User: A tryptophan sits amid the binding site on my target, small ribosomal subunit protein uS19. How does the starting minibinder meet it?

Target: MPRSVKKGPIVASHLLAKIEKQKNLKNKKVIQTWSRSSTITPIFVGHKIAVYNGREHIPVYITENMVGHKLGEFSPTRTYRGHNKKDKKMQKK

Starting binder: SEEEEDYSGFSEEAKFLIELMLDLIEEDMVEELKRDPDMRDGMIDFLMRKMRKFKNEPEVRRILKRKFRRMFELYGLSEEYLEEALEEVFG

Computed backbone of the complex, before any changes:
């Protein structure tokens, strides 16, 4: 049994609402989201979702193979670089 | 849902930014970003860059300030940090 069976997949409310609003539209807009932890469900398939990575929103086209994964898996955080905060002093120059 | 505001006269860019900020006050988003200070700080920086474009549009600016303050409250960020950020953006 998958561990998610206890609660089911977690999907941010705004994301679900935006998908429902455009599922029947001919010209789907890119959906922007901050949520990296939302689980991709079958209703996401065929949508393009721009997922926040800590600096910008990265567009991801959702395919069937992605169902069950979290959105953040397809929007890598900005490159393992923790030192951007250390550069705070230098940006004044 | 606390306050219904009329955005019909706003640019598409302003409406989009407000929508992004409204997404951030959802309970699930607050919980997610509070656990990840690097993402939260990046989100704050992103919003500050976007809000700066509207510093000369008083009606948009007023609404953005209100949403930003509510966000800071929900994310447990200090009033000192909020005031510094608003001064930097709208100064």

Model: The target's Trp34 lies in a loop, surrounded by binder residues Leu20, Leu24, Met29, Met43, Phe46 and Leu47. Nearby, binder Glu32 hydrogen-bonds to the target's Ser35, Arg36 and Ser37. All structures and binding changes here are a model's computations, not measurements.

User: Taking that as the parent sequence, what about serine in place of Met29 in helix 2 and leucine in place of Phe46 in helix 3?

Model: This mutant is predicted to bind far more weakly. Both original side chains rest against target Trp34, so shrinking them together may leave its ring poorly covered. The model finds no reliable arrangement for the complex.

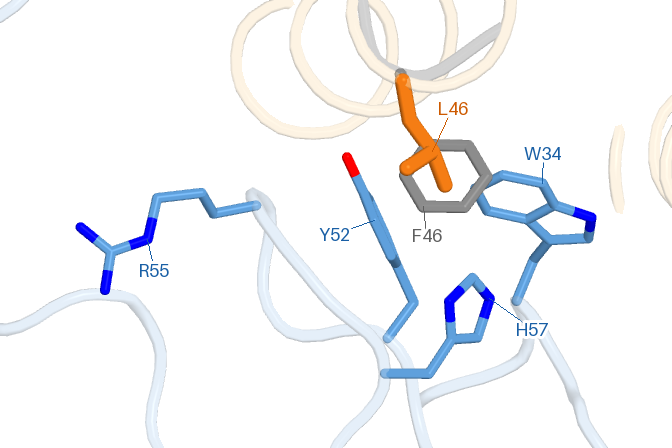
Leucine in place of Phe46, overlaid on the parent pose near target Trp34 and His57, with the old side chain gray, the new orange and target residues blue. In every panel, a dashed line is a polar contact in that particular model; the text goes by what most predictions agree on, which may be fewer bonds.

User: Asparagine in place of Glu32 in helix 2, and tryptophan in place of Asp38 in helix 3?

Model: Expected affinity falls sharply, and the docking becomes uncertain. Asp38 has no stable contact to lose, but the shorter, neutral asparagine may miss Glu32's hydrogen bonds to the target loop.

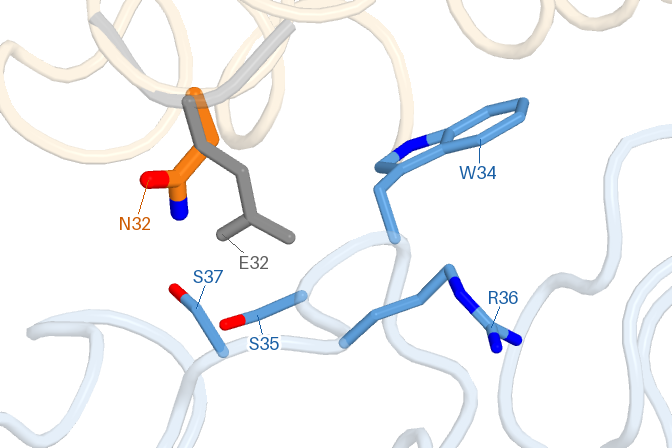
Asparagine in place of Glu32, overlaid on the parent pose beside target Ser35, Arg36 and Ser37.

User: Glutamine in place of Leu24 in helix 1, with threonine in place of Glu32?

Model: The pair is predicted to weaken binding greatly. No dependable pose emerges, but a polar group beside target Trp34 and a shorter reach toward target Ser37 are both plausible causes.

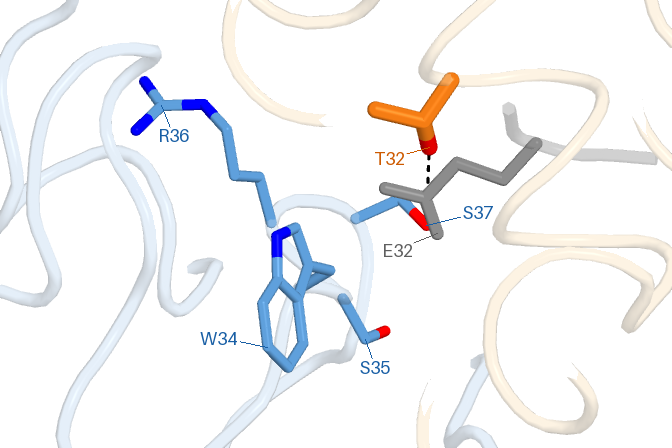
Threonine in place of Glu32, with target Trp34 through Ser37.

User: Methionine in place of Leu24, and lysine in place of Glu26 in the following loop?

Model: By the model, this mutant is much less likely to bind, and its placement is unclear. Methionine keeps a nonpolar group for target Trp34. Lysine cannot accept hydrogen bonds from target His14 as Glu26 can, and adds positive charge against a basic protein.

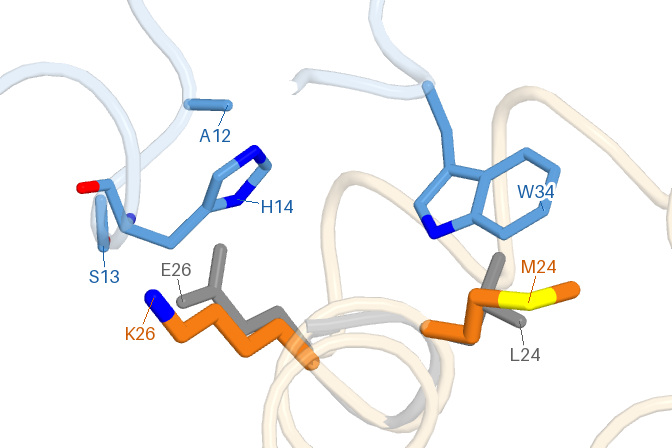
Lysine in place of Glu26 and methionine in place of Leu24, overlaid on the parent pose near target His14 and Trp34.

User: Glutamine in place of Glu32, and tryptophan in place of Met43 in helix 3?

Model: Much weaker binding is predicted, with no settled pose. Glutamine keeps glutamate's length but loses its charge, while tryptophan may crowd the space where Met43 meets target Trp34.

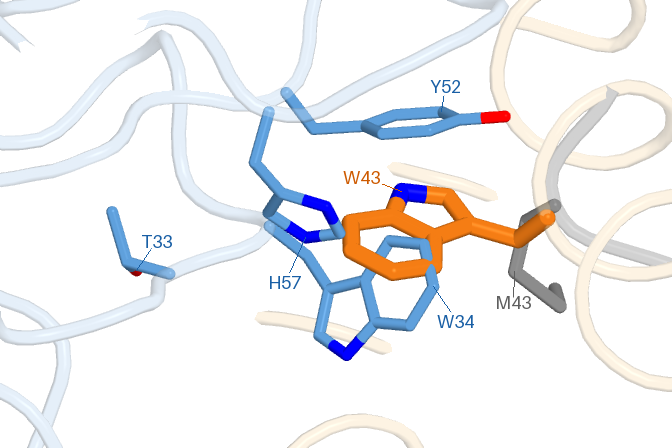
Tryptophan in place of Met43, overlaid on the parent pose near target Trp34 and Tyr52.

User: Leucine in place of Asp23 in helix 1, and valine in place of Leu47 in helix 3?

Model: These are expected to reduce affinity severely. Leucine cannot form Asp23's salt bridge with target Lys18, and valine has less reach toward target Trp34. The mutant cannot be placed reliably, so these explanations are inferences.

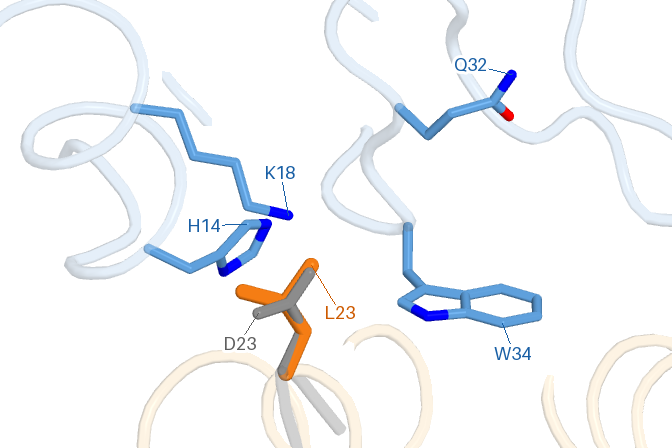
Leucine in place of Asp23, overlaid on the parent pose near target His14 and Lys18.

User: Valine in place of Leu20 in helix 1, and proline in place of Gly42 in helix 3?

Model: The mutant is predicted to bind far more weakly, without a trustworthy pose. Both positions make backbone hydrogen bonds, Leu20 to target Trp34 and Gly42 to target Tyr52. Proline lacks an amide hydrogen and may distort the helix.

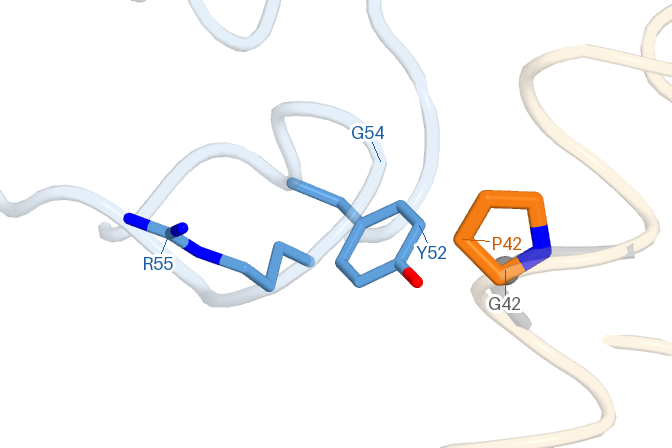
Proline in place of Gly42, overlaid on the parent pose near target Tyr52.

User: Arginine in place of both Phe16 in helix 1 and Glu26, phenylalanine in place of Met29, and glutamine in place of Glu32?

Model: Together they are predicted to weaken binding drastically, leaving the docking unresolved. They alter contacts with target Gln32, His14 and the Trp34 loop at once, and the shift toward positive charge probably suits this basic target poorly.

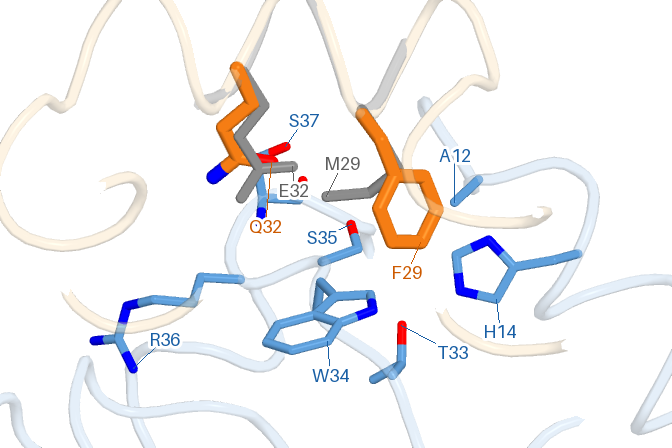
Glutamine in place of Glu32 and phenylalanine in place of Met29, overlaid on the parent pose near target His14 and Trp34 through Ser37.

User: In helix 1, lysine in place of Glu19 and arginine in place of Leu20?

Model: Predicted binding is about unchanged, so the parent sequence stays. Lys19 loses the salt bridge to target Lys18. Arg20 gives up packing on target Trp34 but keeps the backbone bond and hydrogen-bonds to target Gln32 and His57. Gains and losses may cancel.

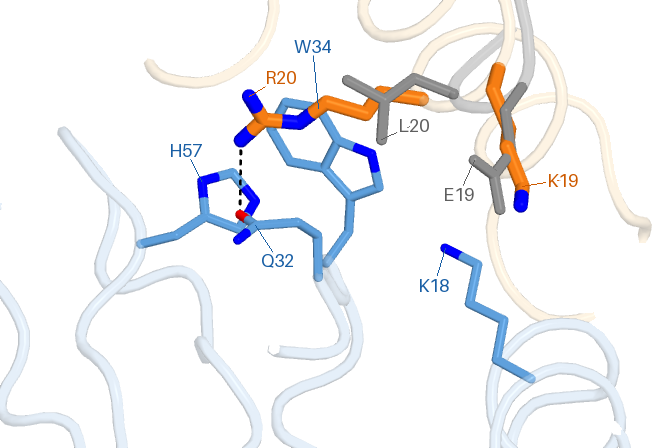
Arginine in place of Leu20 and lysine in place of Glu19, with target Lys18, Gln32, Trp34 and His57.

User: In helix 2, glutamate in place of Asp28 and valine in place of Met29?

Model: This mutant is predicted to bind more tightly and becomes the parent sequence. Glu28, like the aspartate, only grazes target Val11 and Ala12. Val29 keeps target Trp34 while releasing His14 and Ser35. Binder Glu32 now also packs against target Arg36, and binder Met39 gains a backbone bond to target Tyr52, so the compact valine may let its neighbors settle closer.

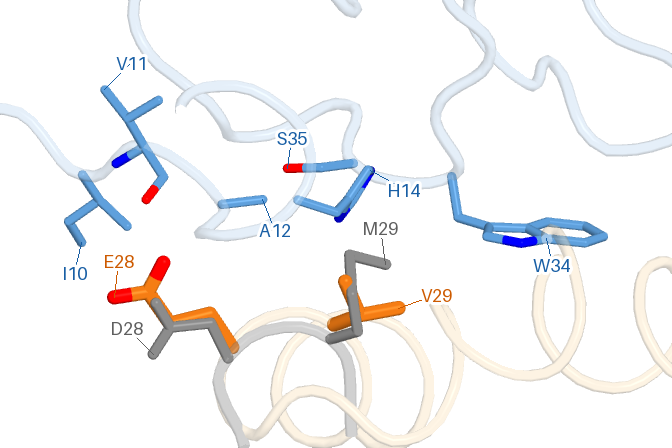
Glutamate in place of Asp28 and valine in place of Met29, with target Val11, Ala12, His14 and Trp34.

User: Glutamine in place of Asp23, and valine in place of Glu32?

Model: The model makes binding far less likely and offers no firm pose. Glutamine cannot keep the salt bridge to target Lys18, and valine's side chain cannot hydrogen-bond to the target loop.

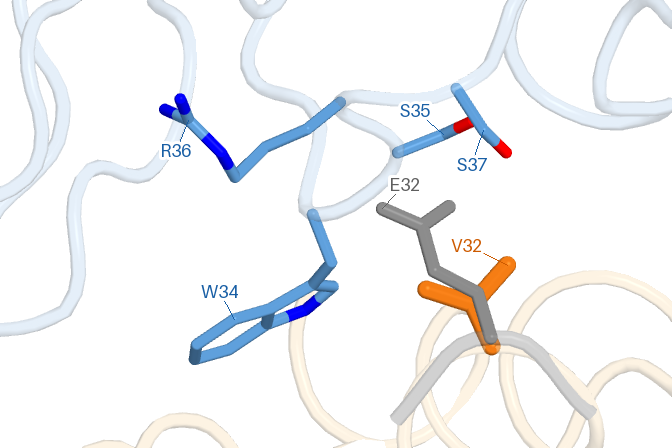
Valine in place of Glu32, overlaid on the parent pose beside target Ser35, Arg36 and Ser37.

User: Glutamate in place of Phe16, and methionine in place of Arg40 in helix 3?

Model: They are expected to enhance affinity, and both enter the parent sequence. Contacts do not explain it: Glu16 merely brushes target Gln32, where phenylalanine packs, and neither residue at position 40 steadily touches the target. A more negative binder may help.

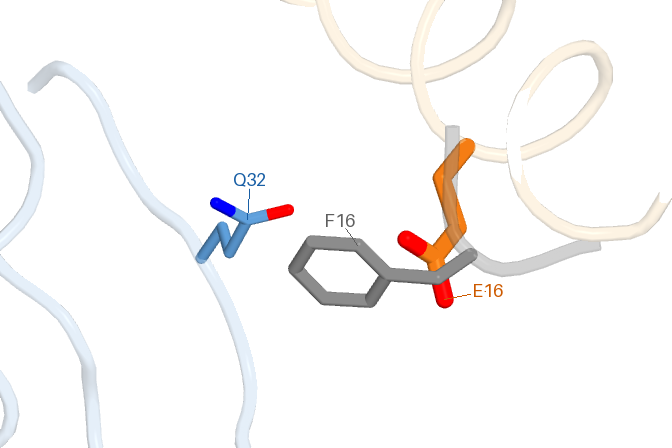
Glutamate in place of Phe16, with target Gln32.

User: Glutamine in place of loop residue Gly9, alanine in place of Leu24, serine in place of Glu26, and aspartate in place of Phe46?

Model: This set is predicted to strengthen binding and is carried forward. Ala24 and Asp46 still touch target Trp34, though Asp46 lets go of target His57. Ser26 gives up glutamate's hydrogen bonds to target Ser13 and His14, and position 9 stays off the interface. Binder Glu19 and Leu22 now engage target His14, while the salt bridges to target Lys18 disappear. Smaller side chains may allow a different fit, but no single substitution can be credited.

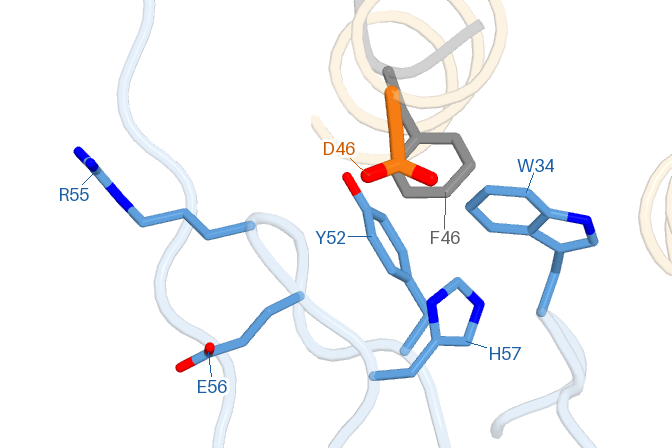
Aspartate in place of Phe46, with target Trp34, Tyr52 and His57.

User: Histidine in place of Glu32, tryptophan in place of Gly42, lysine in place of Leu47, and arginine in place of Glu80 in helix 5?

Model: A steep loss of affinity is expected, with no credible pose. Glu80 only skims target Gln91, but the other substitutions remove the carboxylate at the target loop, add bulk by target Tyr52 and put charge against target Trp34.

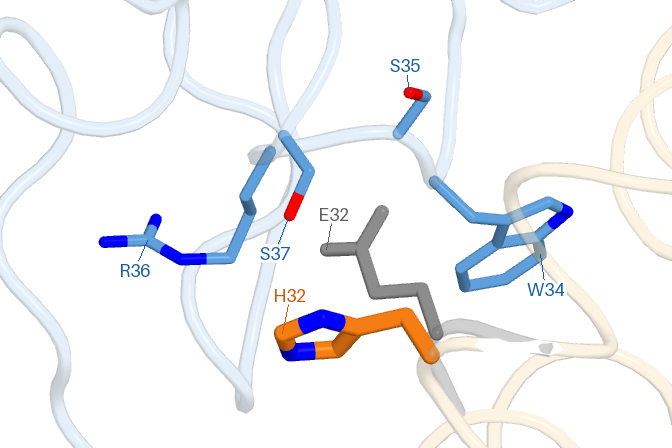
Histidine in place of Glu32, overlaid on the parent pose beside target Trp34 through Ser37.

User: Tryptophan in place of Leu20, and glutamine in place of Met40?

Model: Predicted binding is far weaker. Trp20 keeps leucine's contacts with target Gln32, Trp34 and His57, even adding a hydrogen bond to Gln32, and Gln40 makes no lasting contact. However, binder Asp46 shifts from target Trp34 to Tyr52, and binder Glu12 loses its salt bridge to target Lys29. The larger ring may displace its surroundings.

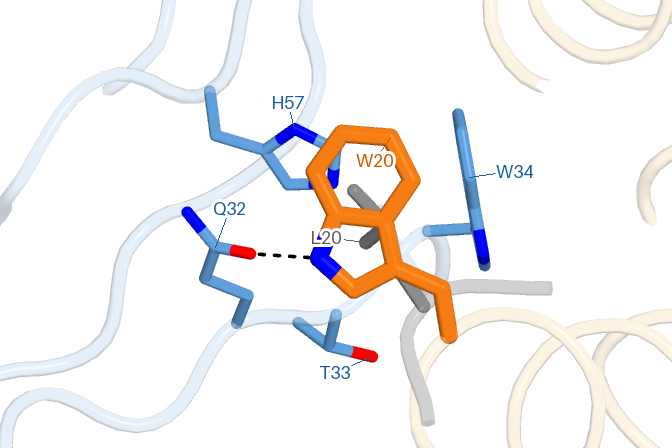
Tryptophan in place of Leu20, with target Gln32, Trp34 and His57.

User: Phenylalanine in place of loop residue Ser78, and serine in place of Glu84 in helix 5?

Model: Expected affinity hardly moves, and neither is kept. Phe78 trades serine's packing and backbone bond with target Gln91 for packing on target Lys92, while position 84 stays clear of the target. This edge seems tolerant.

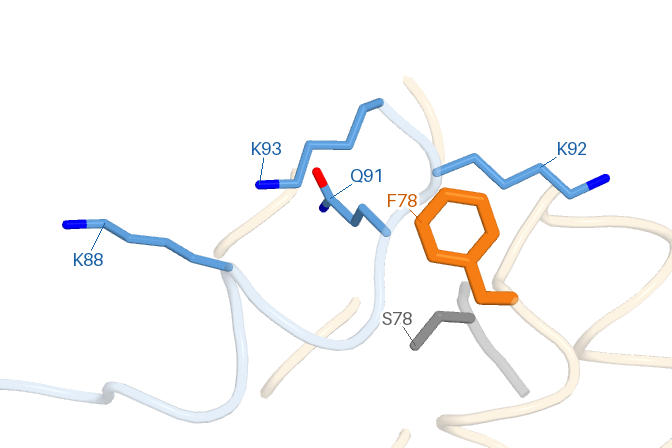
Phenylalanine in place of Ser78, with target Gln91 and Lys92.

User: Glutamate in place of Leu22 in helix 1, asparagine in place of Ser26, valine in place of Leu47, and lysine in place of Glu84?

Model: This mutant is predicted to bind more weakly. Asn26 gains a hydrogen bond to target Ser13 and packs on His14, Val47 still meets target Trp34, and Lys84 has no steady partner. But binder Glu22 and Glu19 both lose target His14, and the salt bridge to target Lys29 goes, which may outweigh the gains.

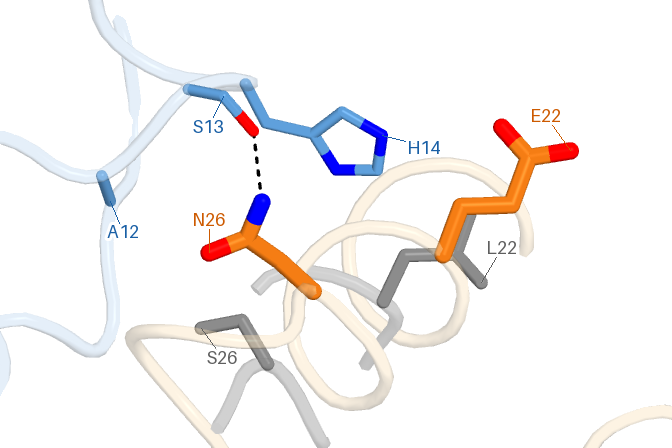
Asparagine in place of Ser26 and glutamate in place of Leu22, with target Ser13 and His14.

User: Lysine in place of Glu16, and phenylalanine in place of Glu32?

Model: By the model, binding becomes much less likely. Lys16 loses the faint touch on target Gln32. Phe32 still lies against target Arg36 and Ser37 but makes none of glutamate's hydrogen bonds, suggesting that packing alone is insufficient there.

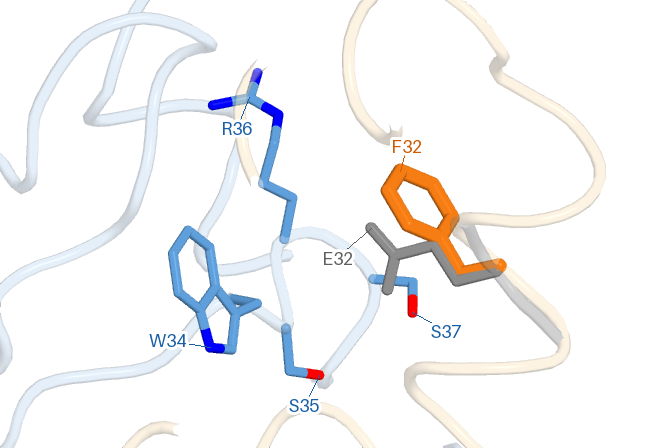
Phenylalanine in place of Glu32, with target Ser35, Arg36 and Ser37.

User: Aspartate in place of Glu28, and valine in place of Met40?

Model: These are expected to reduce affinity. In the current parent sequence, Glu28 hydrogen-bonds to both the backbone and side chain of target Ser13, and the shorter aspartate keeps only the backbone bond. Val40 has no stable target contact, though it may make helix 3 less stable.

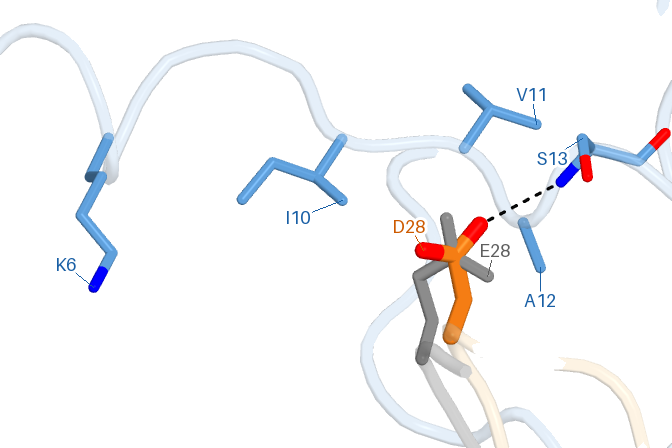
Aspartate in place of Glu28, with target Ala12 and Ser13.

User: Which design comes out best, and what does this target want?

Model: The best carries Gln9, Glu16, Ala24, Ser26, Glu28, Val29, Met40 and Asp46, and is predicted to bind far more tightly than the start, with a confidently modelled interface.

Final binder: SEEEEDYSQFSEEAKELIELMLDAISEEVVEELKRDPDMMDGMIDDLMRKMRKFKNEPEVRRILKRKFRRMFELYGLSEEYLEEALEEVFG

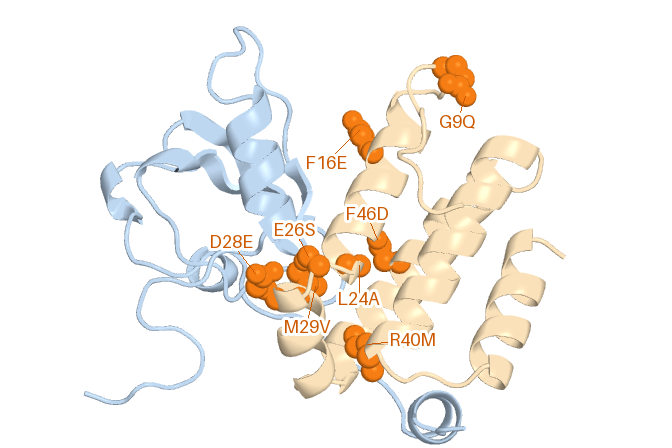
The final complex, with the target pale blue, the binder pale orange and side chains that differ from the start as orange spheres.

The predictions favor surrounding target Trp34 with small to medium, mostly nonpolar side chains: binder Leu20, Ala24, Val29, Met43 and Leu47, with aspartate tolerated at 46. They favor Glu32 for hydrogen bonds to target Arg36 and Ser37, as every mutant replacing it fares far worse, although each carries other substitutions too. Binder Glu28 suits target Ser13, while Glu19, Leu22 and Asp23 gather around target His14. Binder Met39 and Gly42 meet target Tyr52, and binder Glu12 and Asp41 pair with target Lys29 and Lys89. The predictions lean against tryptophan at 20 or 43, proline or bulk at 42, losing the acid at 23 or 32, and, in most combinations, added positive charge.